The target, an alanine, arginine and proline rich protein from Mycobacteriaceae: MAFADAALRRVLEVIDRRRPVTQLRPLITPALTDTVLGLSRVPQSAAARLRRVRLRMVDGDDGPAAEVFGTYTRGPRVRAIAARITQEGERWRIVALEIG

The starting minibinder: FNREEILEFVRKLKRKVYEKLARGERKAVVVEFEGERFRLSIASDDVASAIDVIERHLERNPKSQFPQPDEIVEMLNEINEQ

Predicted complex (target, then binder):
């Protein structure tokens, strides 16, 4: 749980240009890093604030994994975020990400 | 429910929500699915957007069984809370 919450917060902060992408890069795949950077090129009307995170542990093809689902606010809007994380050795990494 | 059943539920919910929004109605939506009744308190643009995220996640993750229909409705109803 702690990784999922922290990682999603960093994703949102990078999109908002409140955190350098270098602090996210080790937590996600290179393809998703590019996706997040693409989203950050669009100015945001308000800071995103992660609201709630739900998680279910599953068996992945390469060891433990989790499906993650959360909500965040941006101004008056509430949006959803979904992810899949996998454990690679001692480290967890986001390998799938959908942002509303 | 398995992924295909959850996707069927999500698509049925999505259809009902978008139909309400197209009519300018911001009302409750009830979905009957597999002998159970699920109630979304208000159809809204934020709810519609969240449904799209859930749908994409399920479509792109073949082994996914999360969130379940009751969890989906619970999360969507929380979007409507202040």
């Amino acid at each position: 749980m702690a990784f999922a919450d922290a990682a999603l917060r960093r994703v949102l902060e990078v999109i908002d240009r409140r955190r350098p992408v270098t602090q996210l890069r080790p937590l996600i795949t290179p393809a998703l890093t590019d996706t997040v950077l693409g989203l950050s090129r669009v100015p945001q009307s308000a800071a995103a604030r992660l609201r709630r995170v739900r998680l279910r542990m599953v068996d992945g093809d390469d060891g433990p994994a989790a499906e993650v689902f959360g909500t965040y606010t941006r101004g008056p809007r509430v949006r959803a975020i979904a992810a899949r994380i996998t454990q690679e050795g001692e480290r967890w990494r986001i390998v799938a990400l959908e942002i509303g | 429910f398995n992924r295909e059943e959850i996707l069927e539920f999500v698509r049925k919910l999505k259809r009902k929500v978008y139909e309400k929004l197209a009519r300018g109605e911001r009302k409750a939506v009830v979905v009957e699915f597999e002998g159970e009744r699920f109630r979304l308190s208000i159809a809204s643009d934020d709810v519609a957007s969240a449904i799209d995220v859930i749908e994409r996640h399920l479509e792109r993750n073949p082994k996914s069984q999360f969130p379940q229909p009751d969890e989906i409705v619970e999360m969507l109803n929380e979007i409507n809370e202040q």

The site lay mostly on the target's β-strands, where a nonpolar patch (F69, V78, A80, A82) was accompanied by arginines (R51, R52, R54, R56, R77) and glutamates (E67, E98). The binder met it with helix 2, helix 3 and the loop between them. All structures and outcomes here are predictions, with no binding experiments behind them. Every mutation was made in the binder, and each variant was compared with the parent sequence, the best design up to that point.

R56Y/R60E, placed in helix 2 of the starting sequence, was predicted to be unfavorable to binding. Both arginines had formed salt bridges with target E98. The tyrosine still lay against E98 but lost a hydrogen bond to the target's I99 backbone, and the glutamate hardly reached E98. Removing both positive charges beside an acid may have been the cost.

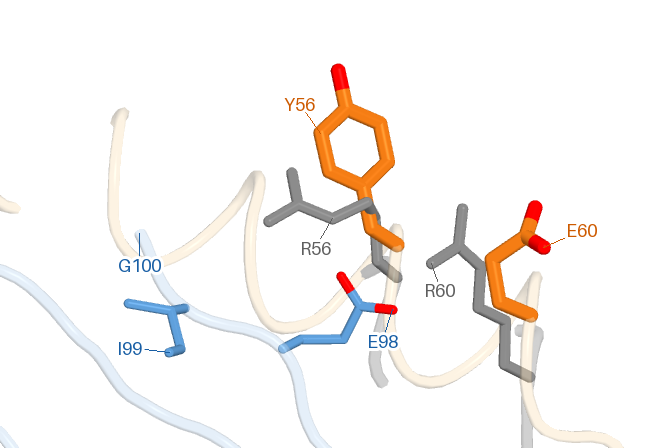
R56Y/R60E near target E98, I99 and G100, with old side chains gray, new ones orange and target residues blue. Throughout, dashed lines are the polar contacts of just the one model drawn; the discussion ignores those that don't recur across predictions.

The S49G/E81I variant probably bound about as strongly as the parent sequence. In helix 2, S49 had only grazed target R79 and G100, and glycine made no lasting contact. In helix 3, either residue at 81 merely brushed target R51, so there seemed little to lose.

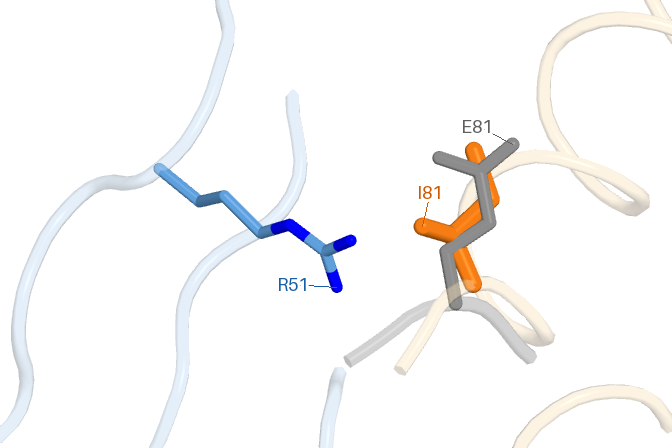
E81I beside target R51.

With Q68P in the loop, the binder was predicted to outperform the parent sequence, and the mutation was kept. Like glutamine, proline scarcely touched target R56. Elsewhere, binder V53 and H57 gained packing while F66 and P67 lost some. Proline restricts the backbone, so it may have acted through the loop's shape.

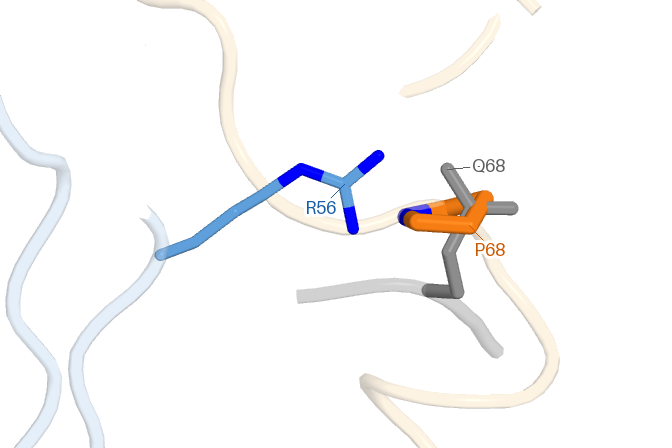
Q68P beside target R56.

The I54D change in helix 2 decreased predicted affinity. Isoleucine had packed against target F69, whereas aspartate found no steady partner. A short, charged side chain is a poor match for an aromatic ring, which likely explains the loss.

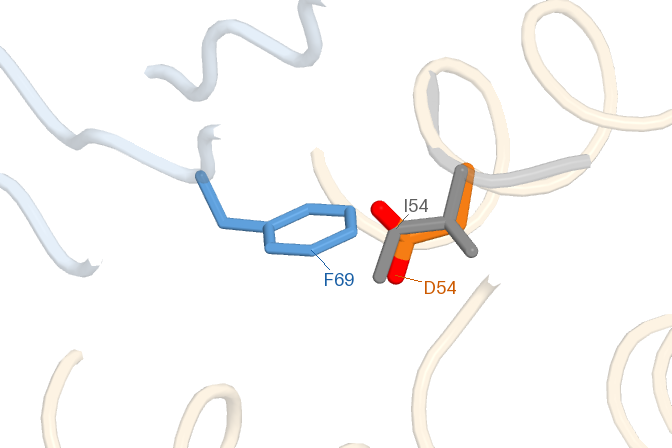
I54D beside target F69.

Owing to P67F/E78D, the modelled complex strengthened, and both mutations were carried forward. In the loop, P67 had rested only on target R56, but phenylalanine spread across R54, L55, R56, E67, V68 and F69. In helix 3, the shorter acid kept its salt bridge to target R52 and traded R54 for R51. The broad aromatic contact is an appealing explanation, though the pair shared the credit.

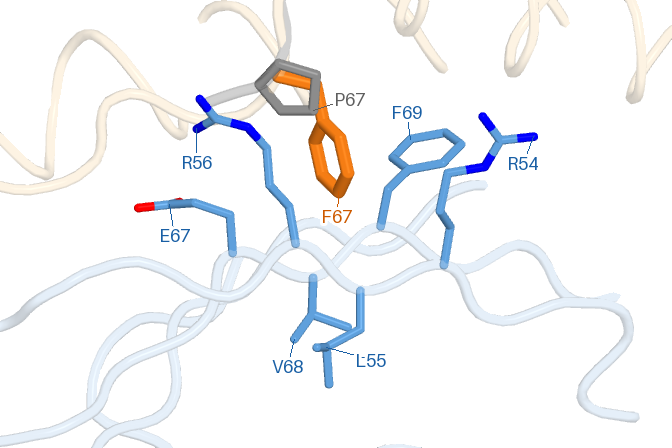
P67F with target R54, L55, R56, E67, V68 and F69.

As for N61W/M75E, it was expected to bind about the same. The loop tryptophan kept a contact with target A96, reached L32 and hydrogen-bonded to E98. In helix 3, glutamate retained methionine's packing on target R54 and F69 and added salt bridges to R52 and R54. These extra contacts brought no clear benefit, and the parent sequence stayed.

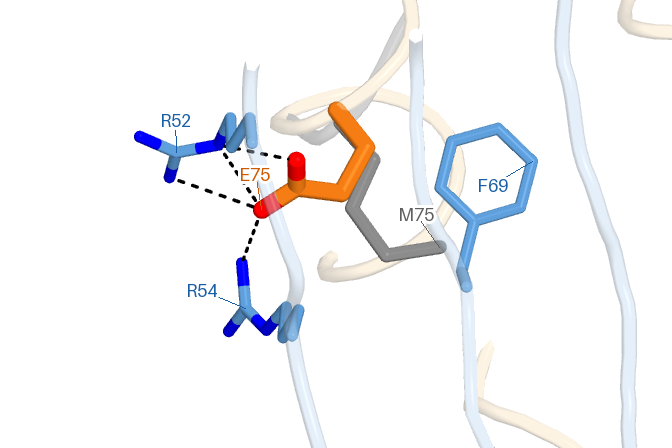
M75E with target R52, R54 and F69.

M75I alone appeared unfavorable to binding in the models. Isoleucine touched target R54 and F69 just as methionine had, so the contacts did not explain the result.

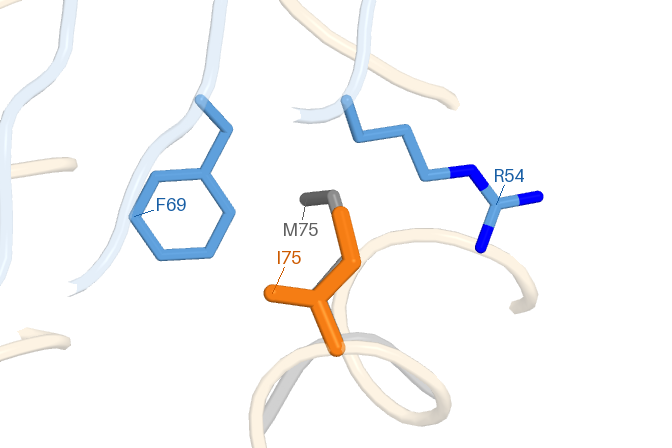
M75I with target R54 and F69.

The S64D variant probably bound less strongly. This loop serine had lightly touched target E67 and R84. Aspartate made a salt bridge to R84 but brought its negative charge close to E67, while binder N61 and K63 each lost a contact. Repulsion and a disturbed loop may have outweighed the new bridge.

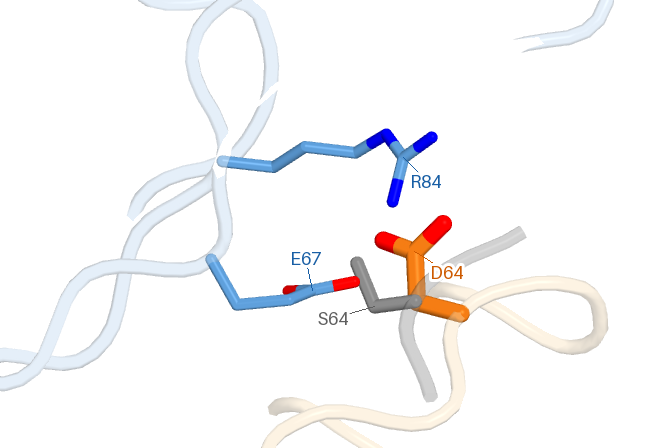
S64D with target E67 and R84.

With D46L/D78E in place, the binder underperformed the parent sequence in the prediction. In helix 2, D46 had packed on target R77 and V78, with a salt bridge to the first and a hydrogen bond to the backbone of the second. Leucine could form neither bond and barely reached either residue. At 78, glutamate bridged target R52 and R54 but let go of R51. Either change could have hurt.

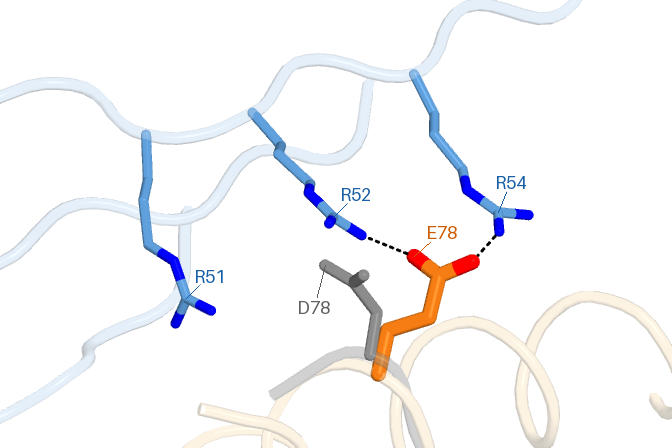
D78E with target R51, R52 and R54.

The D46Q/F66V change decreased computed affinity. Glutamine preserved the packing and hydrogen bond at 46 but lost the salt bridge to target R77. In the loop, the smaller valine gave up phenylalanine's packing on target F69 and A82, along with backbone hydrogen bonds to R56 and E67. Both losses were plausible causes.

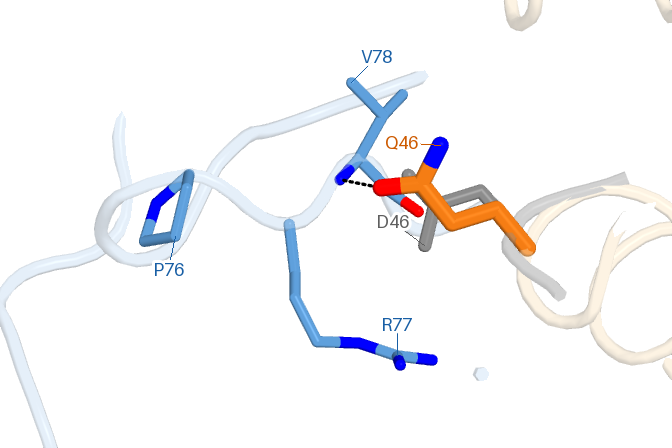
D46Q with target P76, R77 and V78.

After R60L/P68V, the modelled complex held about as before, and the pair was not adopted. Leucine gave up the salt bridge to target E98, and valine lost the contact that proline by then made with target R56. Neither interaction seemed essential in this background.

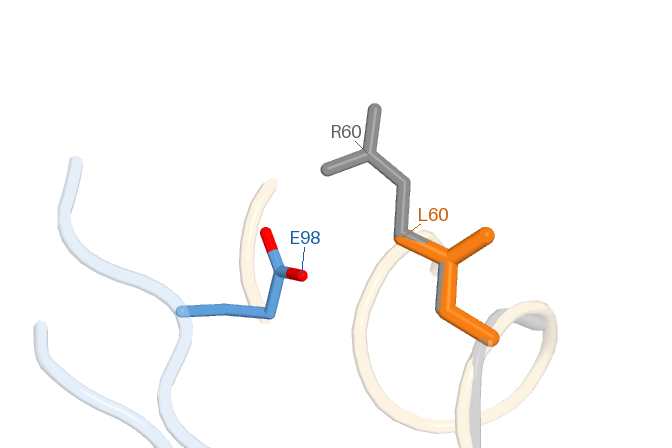
R60L beside target E98.

The F66W/M75E variant was predicted to bind the target better and became the parent sequence. The larger ring still covered target F69 and A82 and now packed on E67 and V68 too, though the backbone hydrogen bond to E67 was lost. E75 again bridged target R52 and R54. Since M75E had brought no gain alongside N61W, the tryptophan at 66 may have mattered more, but it was not tested alone.

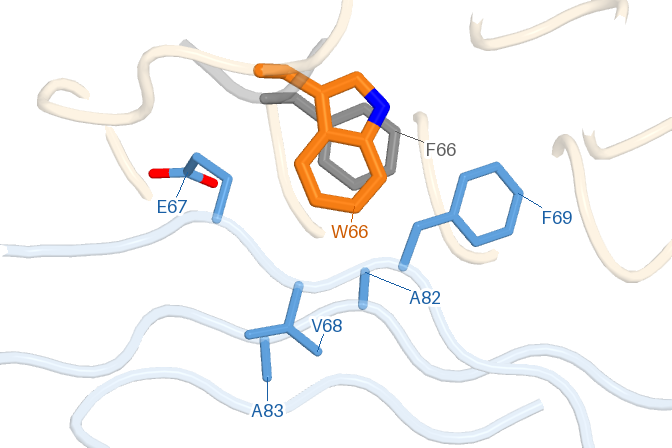
F66W with target E67, V68, F69, A82 and A83.

I54Y/F67L was predicted to be highly unfavorable to binding. Tyrosine lost isoleucine's contact with target F69 and only skimmed A80 and A82. Leucine at 67 kept F69 but none of the rest of phenylalanine's broad footprint. Thinning the nonpolar packing in two places likely accounted for the large drop.

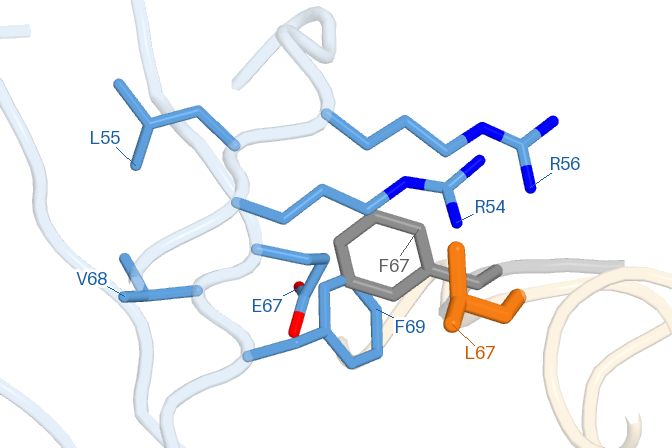
F67L with target R54, L55, R56, E67, V68 and F69.

The I72L/E75Q variant, altered twice in helix 3, probably bound as strongly as the parent sequence. I72 had hardly touched target F69, and leucine made no steady contact. Glutamine at 75 stayed on F69 but lost the bridges to target R52 and R54, while binder E71 and E74 also released R54. Those salt bridges therefore looked dispensable.

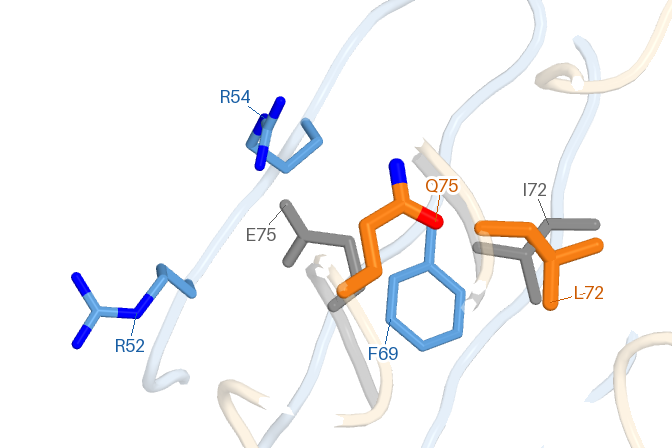
I72L/E75Q with target R52, R54 and F69.

With D78E alone, the binder matched the parent sequence in predicted binding. Glutamate kept both bonds to target R51 and the packing on R52, losing only the R52 salt bridge. This pointed to D46L as the likelier cause of the earlier D46L/D78E loss, although the background had since changed.

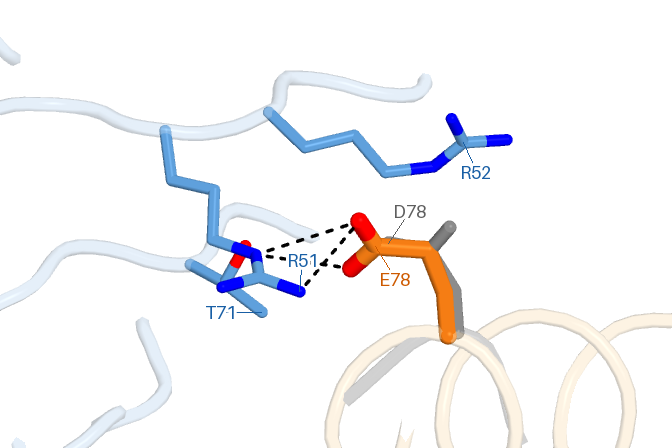
D78E with target R51, R52 and T71.

The E75D change did not appreciably alter computed affinity. The shorter acid still bridged target R52 and R54 and packed on R54 and F69, which may be why it served equally well. Binder E74 lost its bridge to R54 without evident cost.

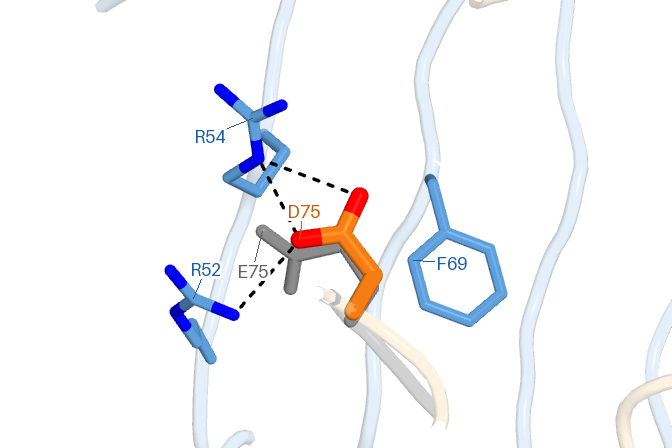
E75D with target R52, R54 and F69.

Owing to V53I/I54W in helix 2, the modelled complex weakened greatly. Isoleucine at 53 kept target A80, I81 and E98 but exchanged A82 for I99 and G100. Tryptophan kept F69, added A80 and A82, and hydrogen-bonded to the target's I81 backbone. The contacts alone did not explain the drop, though the added bulk may have kept the helix from seating well.

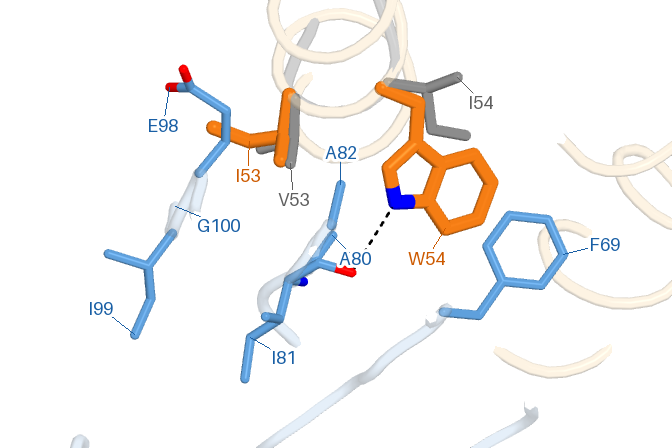
V53I/I54W with target F69, A80, I81, A82, E98, I99 and G100.

As for R56E, it was expected to bind about the same. The binder's salt bridge to target E98 became a close pairing of like charges, yet the packing remained. With R60L/P68V also tolerated, this suggested that either arginine could be spared, even though replacing both in R56Y/R60E had been unfavorable.

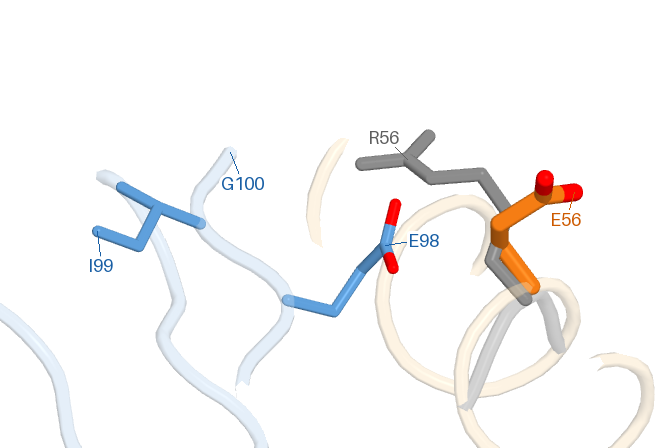
R56E near target E98, I99 and G100.

The best design overall was the F66W/M75E variant, which also carried Q68P and P67F/E78D. It was predicted to bind far better than the starting sequence, with a confidently modelled interface.

Its sequence: FNREEILEFVRKLKRKVYEKLARGERKAVVVEFEGERFRLSIASDDVASAIDVIERHLERNPKSQWFPPDEIVEELNDINEQ

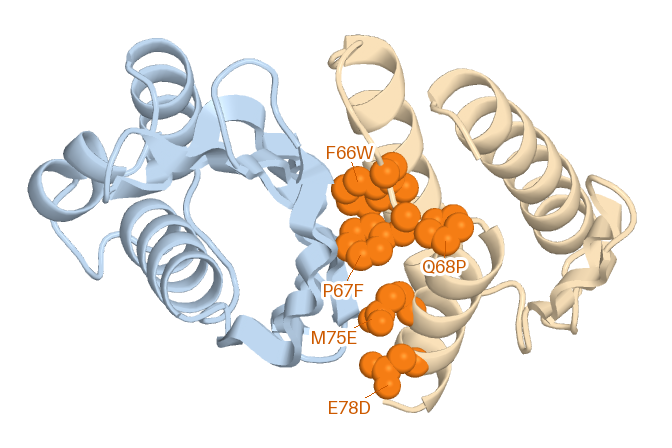
The final complex, with the target pale blue, the binder pale orange and side chains that differ from the start as orange spheres.

For this target, the predictions favor a nonpolar center around target F69 and A82. The binder's loop supplies it with large aromatics, W66 and F67, and helix 2 with the modest aliphatic side chains of V53 and I54. Variants with smaller residues at 66 or 67, or bulky aromatics at 54, all did worse, although each carried a second mutation. Proline at binder 68 helped when introduced but later appeared replaceable.

Around that center, the predictions favor keeping binder D46 against target R77 and the V78 backbone, and an acid of either length at 78 near target R51 and R52. Binder 75 accepts glutamate, aspartate or glutamine, and it seems prudent to keep at least one arginine at 56 or 60 facing target E98. The single changes they argue against are aspartate at 54 beside target F69, aspartate at 64 beside target E67, and isoleucine at 75. Added contacts or salt bridges did not by themselves ensure better predicted binding.